# Side-chain swaps in a nanobody against an ANTAR domain-containing protein

Target, an ANTAR domain-containing protein from Actinomycetota: MANPGRLQRQALTAVERSIEALGRGDPVSARMAIATALDRDQTGIYVGMADAVDLAAGMLEREEPVSDEAWSHLADAVGPGPLQALVEAVRH

Starting nanobody, numbered sequentially like the target: QVQLQESGGGLVQAGGSLRLSCAASGSISRYARVGWYRQAPGKQREFVAISGKKRIKYAGSVKGRFTISRDNAKNTVYLQMNSLEPEDTAVYYCNVYRSGKDYWGQGTQVTVSA

Folding the sequences together gives this model.
């Protein structure tokens, strides 16, 4: 069985993949990656982020760009640090 | 700064129920996530139930027995705990998260006797 530390590292990797998928306009990959992140998450910290990914992916599925408001919700949900820097990098 | 106050803990026999409440000093709809964690003596704190705006995640050990809910009018988060087992004995903490910062209550003791 995978230990909790390994599972949490897998969750972080999946979060990063989800953000990158949103940045390239790929809502299917974004939703798949965030589902993996939630499954692996041992601390509960990614639940709010999953809501923000769902919102952004929905916009992409409707062939709309991810709005500034949706990006801001995602940045807030991930909090300051490397994940927020990634969000800012891909939204531009 | 938000203030959180838990209530509803106590002593209960196995198979019993308790409802925990967490009253927040401000609107809970502003938080990216709200939830409950617990810590038993000698163990690390673990999540119990976490609610985002739409999604909810339960720890595997409590799924089907515990239910998290909100009352936005009262700025309160609840944890309904049914079919309690001695292994549920812990201090239960309310948590909310916004803008990179976690806020915690002081905790409420839940003790489940065999």
């Amino acid at each position: 069985m995978a230990n909790p530390g390994r599972l949490q590292r897998q969750a972080l990797t999946a979060v990063e993949r989800s953000i990158e998928a949103l940045g390239r306009g790929d809502p299917v990959s974004a939703r798949m990656a965030i589902a993996t992140a939630l499954d692996r998450d041992q601390t509960g910290i990614y639940v709010g982020m999953a809501d923000a990914v769902d919102l952004a992916a929905g916009m992409l599925e409707r062939e709309e760009p991810v709005s500034d408001e949706a990006w801001s919700h995602l940045a807030d949900a991930v909090g300051p640090g490397p994940l927020q820097a990634l969000v800012e990098a891909v939204r531009h | 700064q938000v203030q959180l106050q838990e209530s509803g803990g106590g002593l209960v026999q196995a198979g019993g129920s308790l409802r925990l409440s967490c009253a927040a000093s401000g609107s809970i709809s502003r938080y990216a996530r709200v939830g409950w964690y617990r810590q038993a003596p000698g163990k690390q704190r673990e999540f119990v139930a976490i609610s985002g705006k739409k999604r909810i995640k339960y720890a595997g050990s409590v799924k089907g027995r515990f239910t998290i809910s909100r009352d936005n009018a009262k700025n309160t988060v609840y944890l309904q705990m049914n079919s309690l087992e001695p292994e549920d004995t812990a201090v239960y903490y309310c948590n909310v998260y916004r803008s990179g910062k976690d806020y915690w209550g002081q905790g409420t003791q839940v003790t489940v006797s065999a």

Every structure and every verdict on binding here is computed, and none has been tested by experiment.

## Step 1: K53I

The swap under evaluation is K53I, and the result is a predicted looser binder than the parent. In CDR2, the binder's K53 hydrogen-bonds through its backbone to target D51. Isoleucine keeps that bond and adds packing against D51, while in CDR1, binder Y31 meets target H73 and binder A32 leaves target A77. Losing a positive charge beside an aspartate may cost more than the packing repays. The starting design remains the parent.

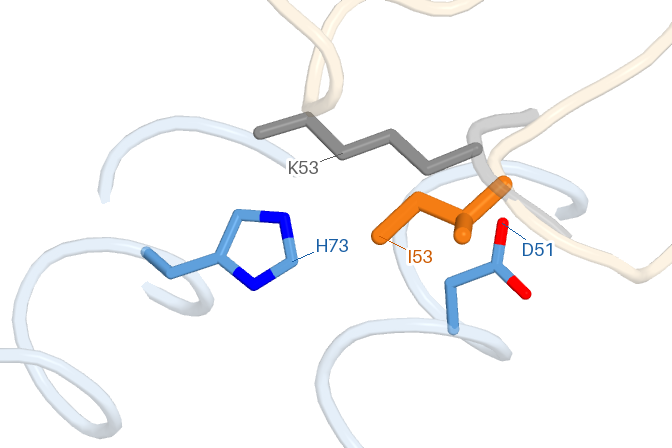
K53I beside target D51 and H73, with the old side chain gray, the new one orange and target residues blue. Each close-up shows one of several predicted models, with close polar atoms joined by dashes; only those that persist from model to model count as bonds in the text.

## Step 2: R55N

With R55N, the nanobody is predicted to bind more tightly. The binder's R55, in CDR2, lies against target L38, A50 and D51 and forms a salt bridge with target D54. Asparagine keeps the L38 contact and the backbone bond to D51, and its amide hydrogen-bonds to both aspartates. The rest of that packing goes, as does the packing of binder K57 on target D41 and V47. A compact polar group seems to suit these helical aspartates better than a long, flexible cation. R55N is carried forward.

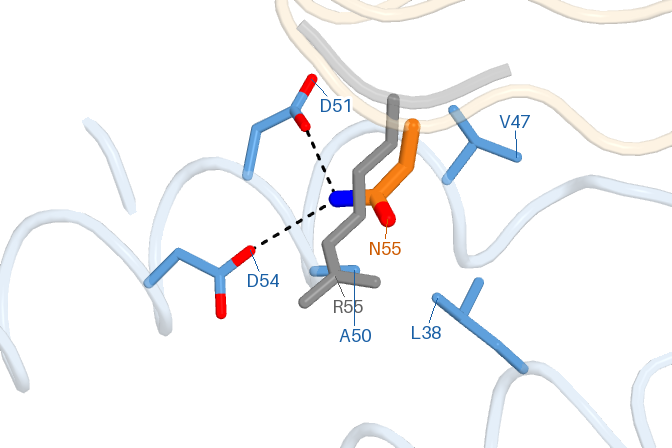
R55N among target L38, A50, D51 and D54.

## Step 3: R33S

The binder is altered by R33S, and its predicted grip is greatly loosened. In CDR1, R33 rests against the target's loop residue I45 and hydrogen-bonds to its backbone. With serine the nanobody docks differently, and the new side chain bonds to target M32 and T36 instead. Serine is probably too short to hold the original anchor point.

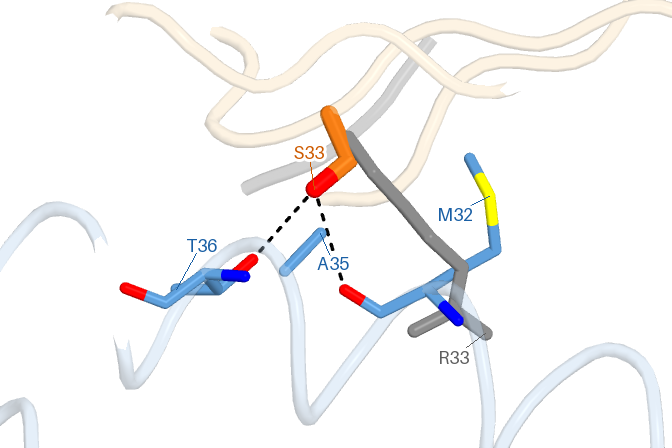
R33S near target M32, A35 and T36, with the old binder laid onto the new pose.

## Step 4: R33K

Engineered into the parent, R33K sharply weakens predicted binding. No dependable docking emerges, although lysine keeps the charge and much of the length. This suggests that the bond to target I45 relies on arginine's flat guanidinium group, with its several hydrogen-bond donors.

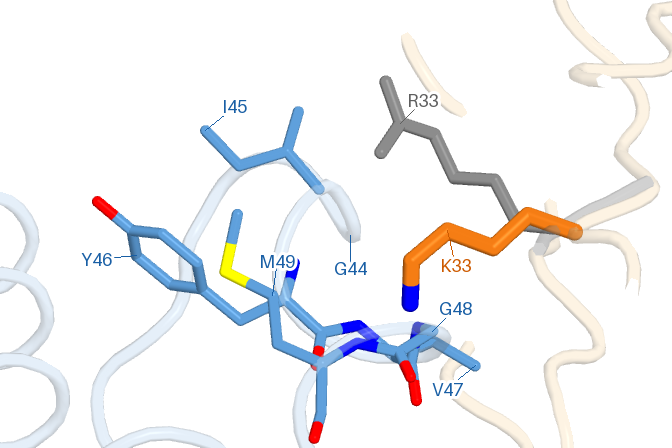
R33K laid onto the earlier pose, near target G44 through M49.

## Step 5: G52S

G52S renders the binder far less sticky in the model. The CDR2 glycine only grazes target V47 and D51, whereas serine packs on V47 and hydrogen-bonds to its backbone and to D51. Its neighbors shift, however: binder N55 loses target L38 and D54, and binder A32 loses target A77. Fresh packing by binder Y31 and K54 does not compensate. Glycine probably lets the loop sit close to the helix, where even a small side chain displaces better contacts.

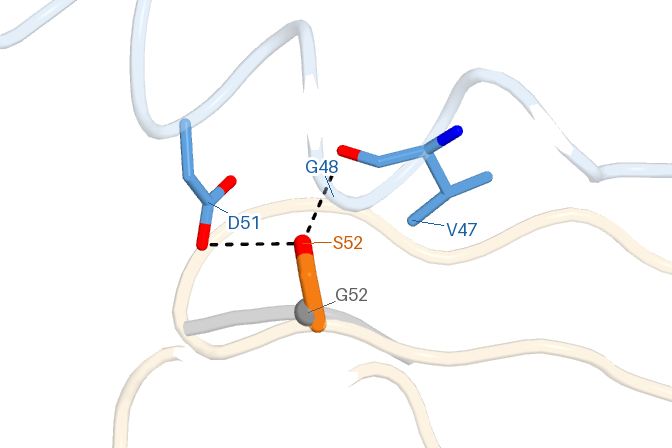
G52S beside target V47, G48 and D51.

## Step 6: I50N

Next comes I50N, which yields a far looser binder in the prediction. The binder's I50, in CDR2, lies against target V47, a pairing of branched hydrocarbons. With asparagine, the model cannot settle on a complex. An amide here would likely shed water without finding a polar partner.

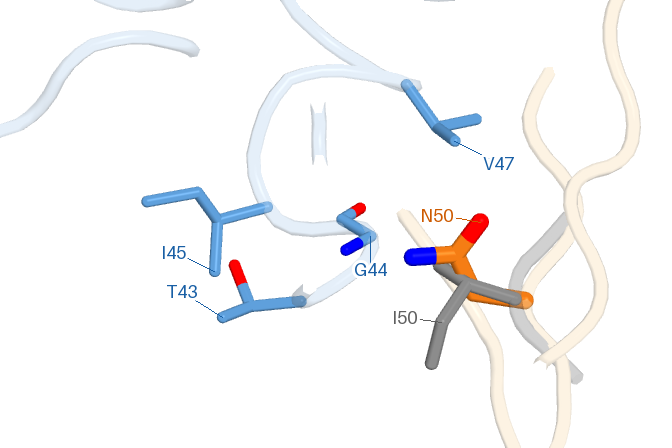
I50N laid onto the earlier pose, near target T43, G44, I45 and V47.

## Step 7: K53N

As for K53N, the variant is expected to bind much more loosely. Asparagine keeps the backbone bond to target D51 and packs against it. As with isoleucine, binder Y31 gains target H73 while binder A32 loses target A77, and this time binder S99 also drops a hydrogen bond to target D76. Polarity evidently cannot replace lysine, whose charge or length may help seat the whole binder.

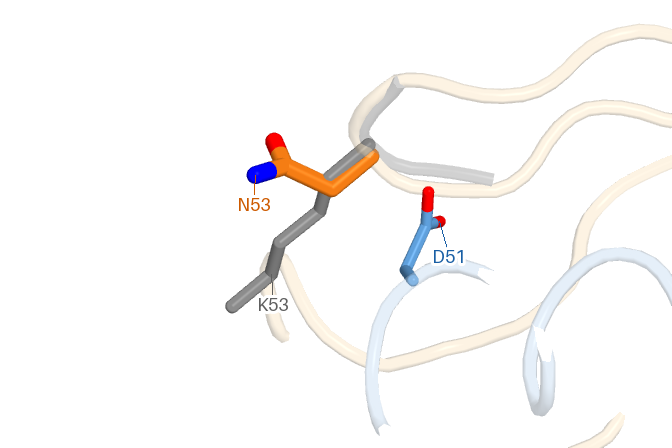
K53N beside target D51.

## Step 8: R98V

The swap R98V loosens the modelled grip. The binder's R98, in CDR3, only brushes target D76, and valine makes no lasting contact. Next door, binder Y97 gains packing on target A77, but binder S99 loses its backbone and side-chain bonds to D76. The arginine may act indirectly, by shaping the loop or by attracting the acidic surface.

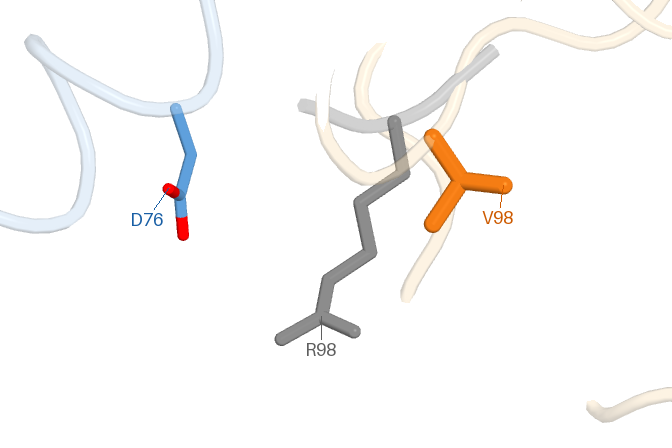
R98V near target D76.

## Step 9: K53I

Introduced into the parent that now carries N55, K53I greatly weakens predicted binding. The backbone bond to target D51 survives, this time without added packing. Binder Y31 again gains target H73 as binder A32 leaves target A77, and binder S99 loses its backbone bond to target D76. A residue that bonds only through its backbone can thus still have a side chain that matters.

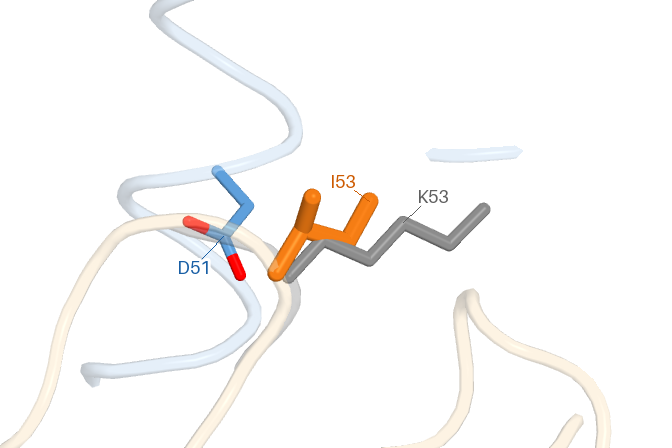
K53I beside target D51.

## Step 10: R33F

R33F leaves the nanobody much less sticky by prediction. Phenylalanine is large and flat, but its ring cannot donate the hydrogen bond that arginine gives to the backbone of target I45, and no reliable pose is found. Bulk alone appears no more sufficient than charge alone.

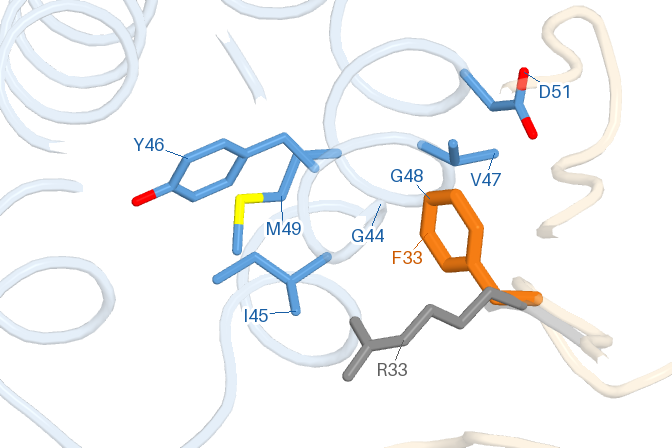
R33F laid onto the earlier pose, near target G44 through M49 and D51.

## Step 11: S51P

The swap examined here is S51P, and the product is a far looser predicted binder. The binder's S51, in CDR2, makes only glancing contact with target V47, yet proline leaves the docking unresolved, a result that contact does not explain. Proline restricts the backbone and removes its amide hydrogen, so it may distort the stretch between binder I50 and G52.

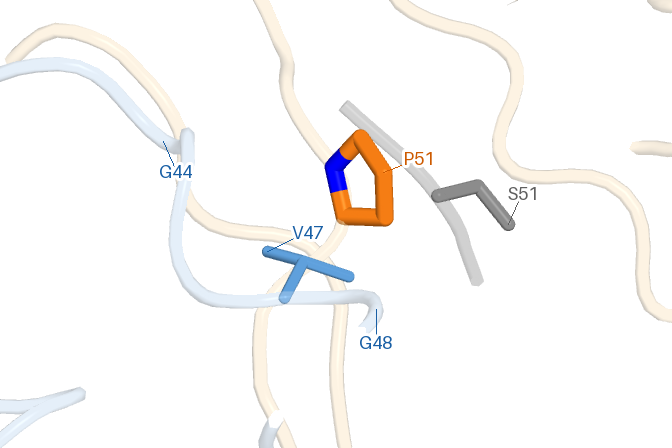
S51P laid onto the earlier pose, near target G44, V47 and G48.

## Step 12: A32W

Given A32W, the nanobody is predicted to bind more tightly. The CDR1 alanine reaches only target A77. Tryptophan spreads across the target's helical residues A52, H73 and A77, and hydrogen-bonds to target D76. Binder Y97 gains a bond to the backbone of A77, while binder S99 gives up its backbone bond to D76. The small target alanines apparently leave room for a broad ring, whose NH suits the aspartate at the edge. A32W joins R55N in the parent.

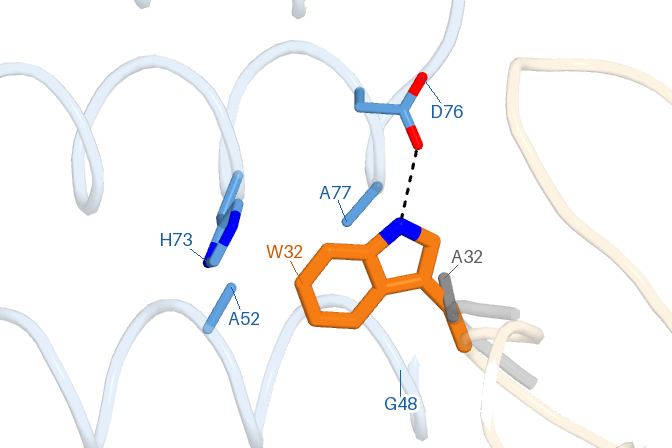
A32W among target G48, A52, H73, D76 and A77.

## Step 13: R33K

The new parent is altered by R33K, and its computed grip slackens severely. Once more, no trustworthy complex forms without arginine to bond to target I45. The neighboring tryptophan does not appear to make this anchor dispensable.

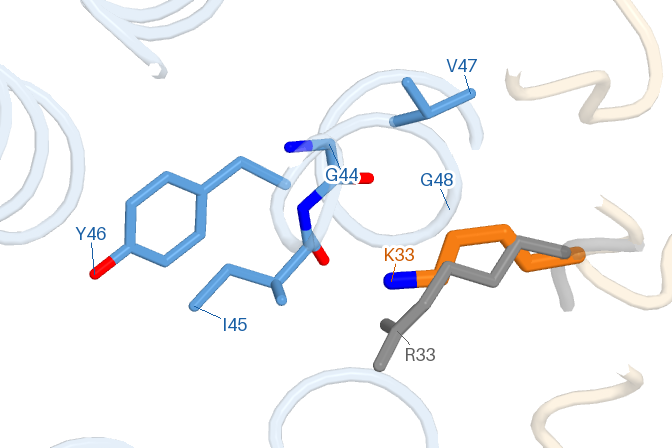
R33K laid onto the earlier pose, near target G44 through G48.

## Step 14: Y97R

Built into the parent, Y97R greatly loosens predicted binding. In CDR3, Y97 lies against target A77 and hydrogen-bonds to its backbone, whereas arginine finds no stable partner. Binder W32 also loses its hold on target D76 and A77, and binder R33 its bond to target I45. Binder I50 gains packing on target G44, and binder K54 a salt bridge to target D54, but these fall short. The tyrosine ring probably braces the CDR1 anchors as well as touching the target.

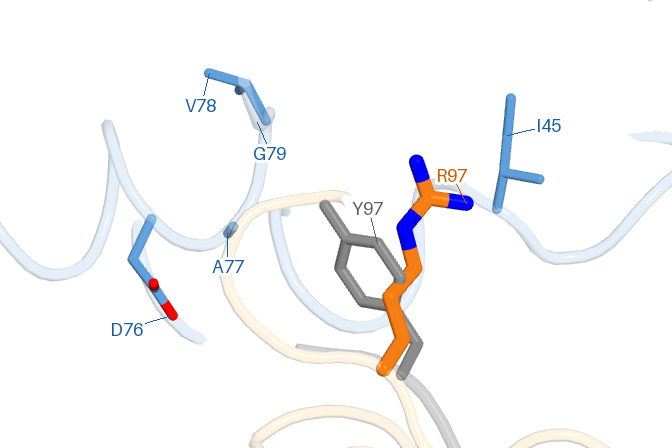
Y97R near target I45 and D76 through G79.

## Step 15: R98I

R98I makes the binder less sticky in the calculation. Like arginine, isoleucine scarcely reaches target D76. Binder W32 gains packing on that aspartate, while binder N55 loses its bond to target D54. These changes do little to explain the result, but both isoleucine and valine remove a positive charge near an acidic residue.

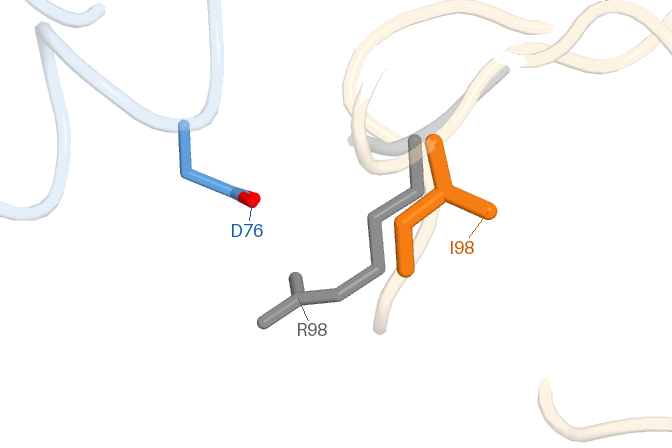
R98I near target D76.

## Step 16: N55H

Under evaluation now is N55H, which is predicted to bind about as tightly as the parent. Histidine retains the contact with target L38, the backbone bond to target D51 and the hydrogen bond to target D54. It trades the side-chain bond to D51 for packing against target A50 and D51, apparently an even exchange. Either compact polar residue serves, and the parent keeps N55.

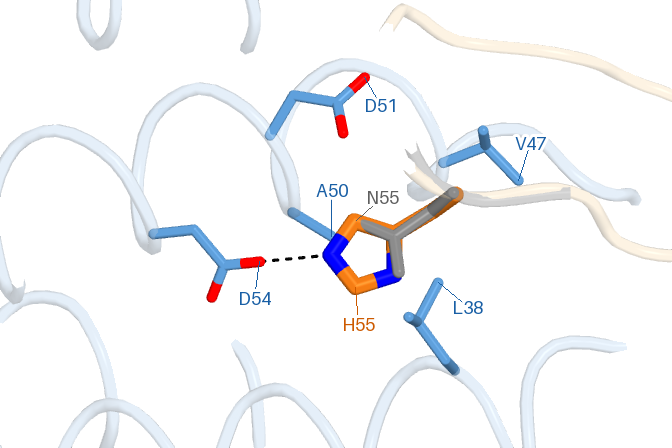
N55H among target L38, A50, D51 and D54.

## Step 17: K57W

With K57W, the nanobody is expected to bind far more loosely. The binder's K57, in CDR2, hydrogen-bonds to the backbones of target L38 and D41, where a helix gives way to a loop, and rests against D41. Tryptophan yields no credible docking. Lysine's slim chain and charged tip likely fit among these carbonyls in a way that a rigid ring cannot.

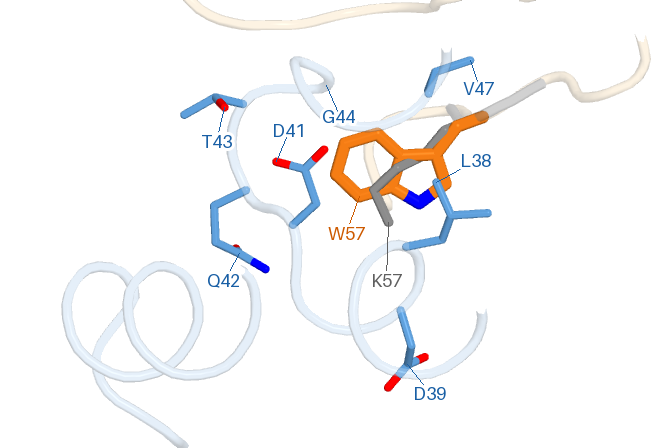
K57W laid onto the earlier pose, near target L38, D39, D41 and V47.

## Step 18: K57F

The binder is altered by K57F, and its predicted grip is much weakened. The smaller ring also leaves the pose undetermined. Phenylalanine has no side-chain donor for the backbones of target L38 and D41, which supports the inference that this site needs an ammonium group more than hydrophobic surface.

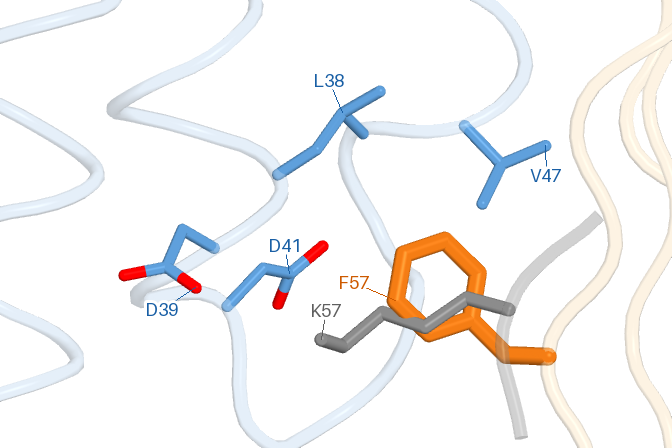
K57F near target L38, D39, D41 and V47.

## The A32W/R55N design

The best design overall carries A32W/R55N. It is predicted to bind more tightly than the starting nanobody, and its modelled interface is moderately confident.

Final sequence: QVQLQESGGGLVQAGGSLRLSCAASGSISRYWRVGWYRQAPGKQREFVAISGKKNIKYAGSVKGRFTISRDNAKNTVYLQMNSLEPEDTAVYYCNVYRSGKDYWGQGTQVTVSA

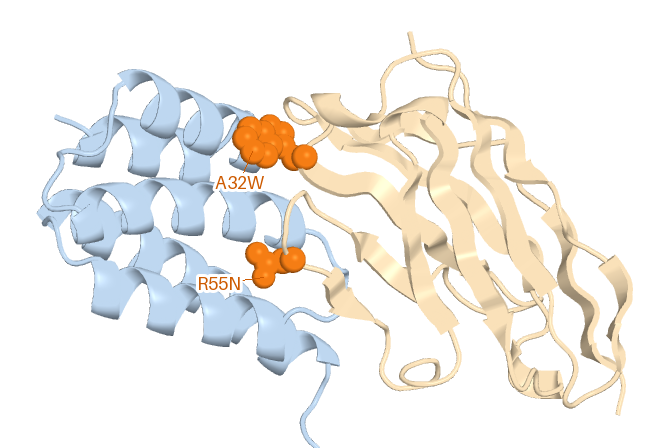
The whole final complex, with the target pale blue, the binder pale orange and the changed side chains as orange spheres.

## What this target wants from a binder

The predictions favor two long, basic side chains bonded to the target's backbone: binder R33 at target I45, and binder K57 at target L38 and D41. They favor aromatics around target A77, namely binder W32, which also reaches target A52, H73 and D76, and binder Y97. Target V47 calls for a hydrophobic partner such as binder I50. Target D51 and D54 are best met by asparagine or histidine at binder position 55, alongside backbone bonds to D51 from binder K53 and K54. Binder F47, against target Q42 and T43, and binder S99, bonded to target D76, also contribute contacts, though neither is varied here.

The predictions disfavor replacing binder R33, even with lysine, and putting rings at position 57, an amide at 50 or arginine at 97. They also disfavor proline at 51, serine in place of G52, and the neutral replacements tried for K53 and R98. Residues that hardly touch this target can still matter, and a new contact is worth little if it unseats those around it.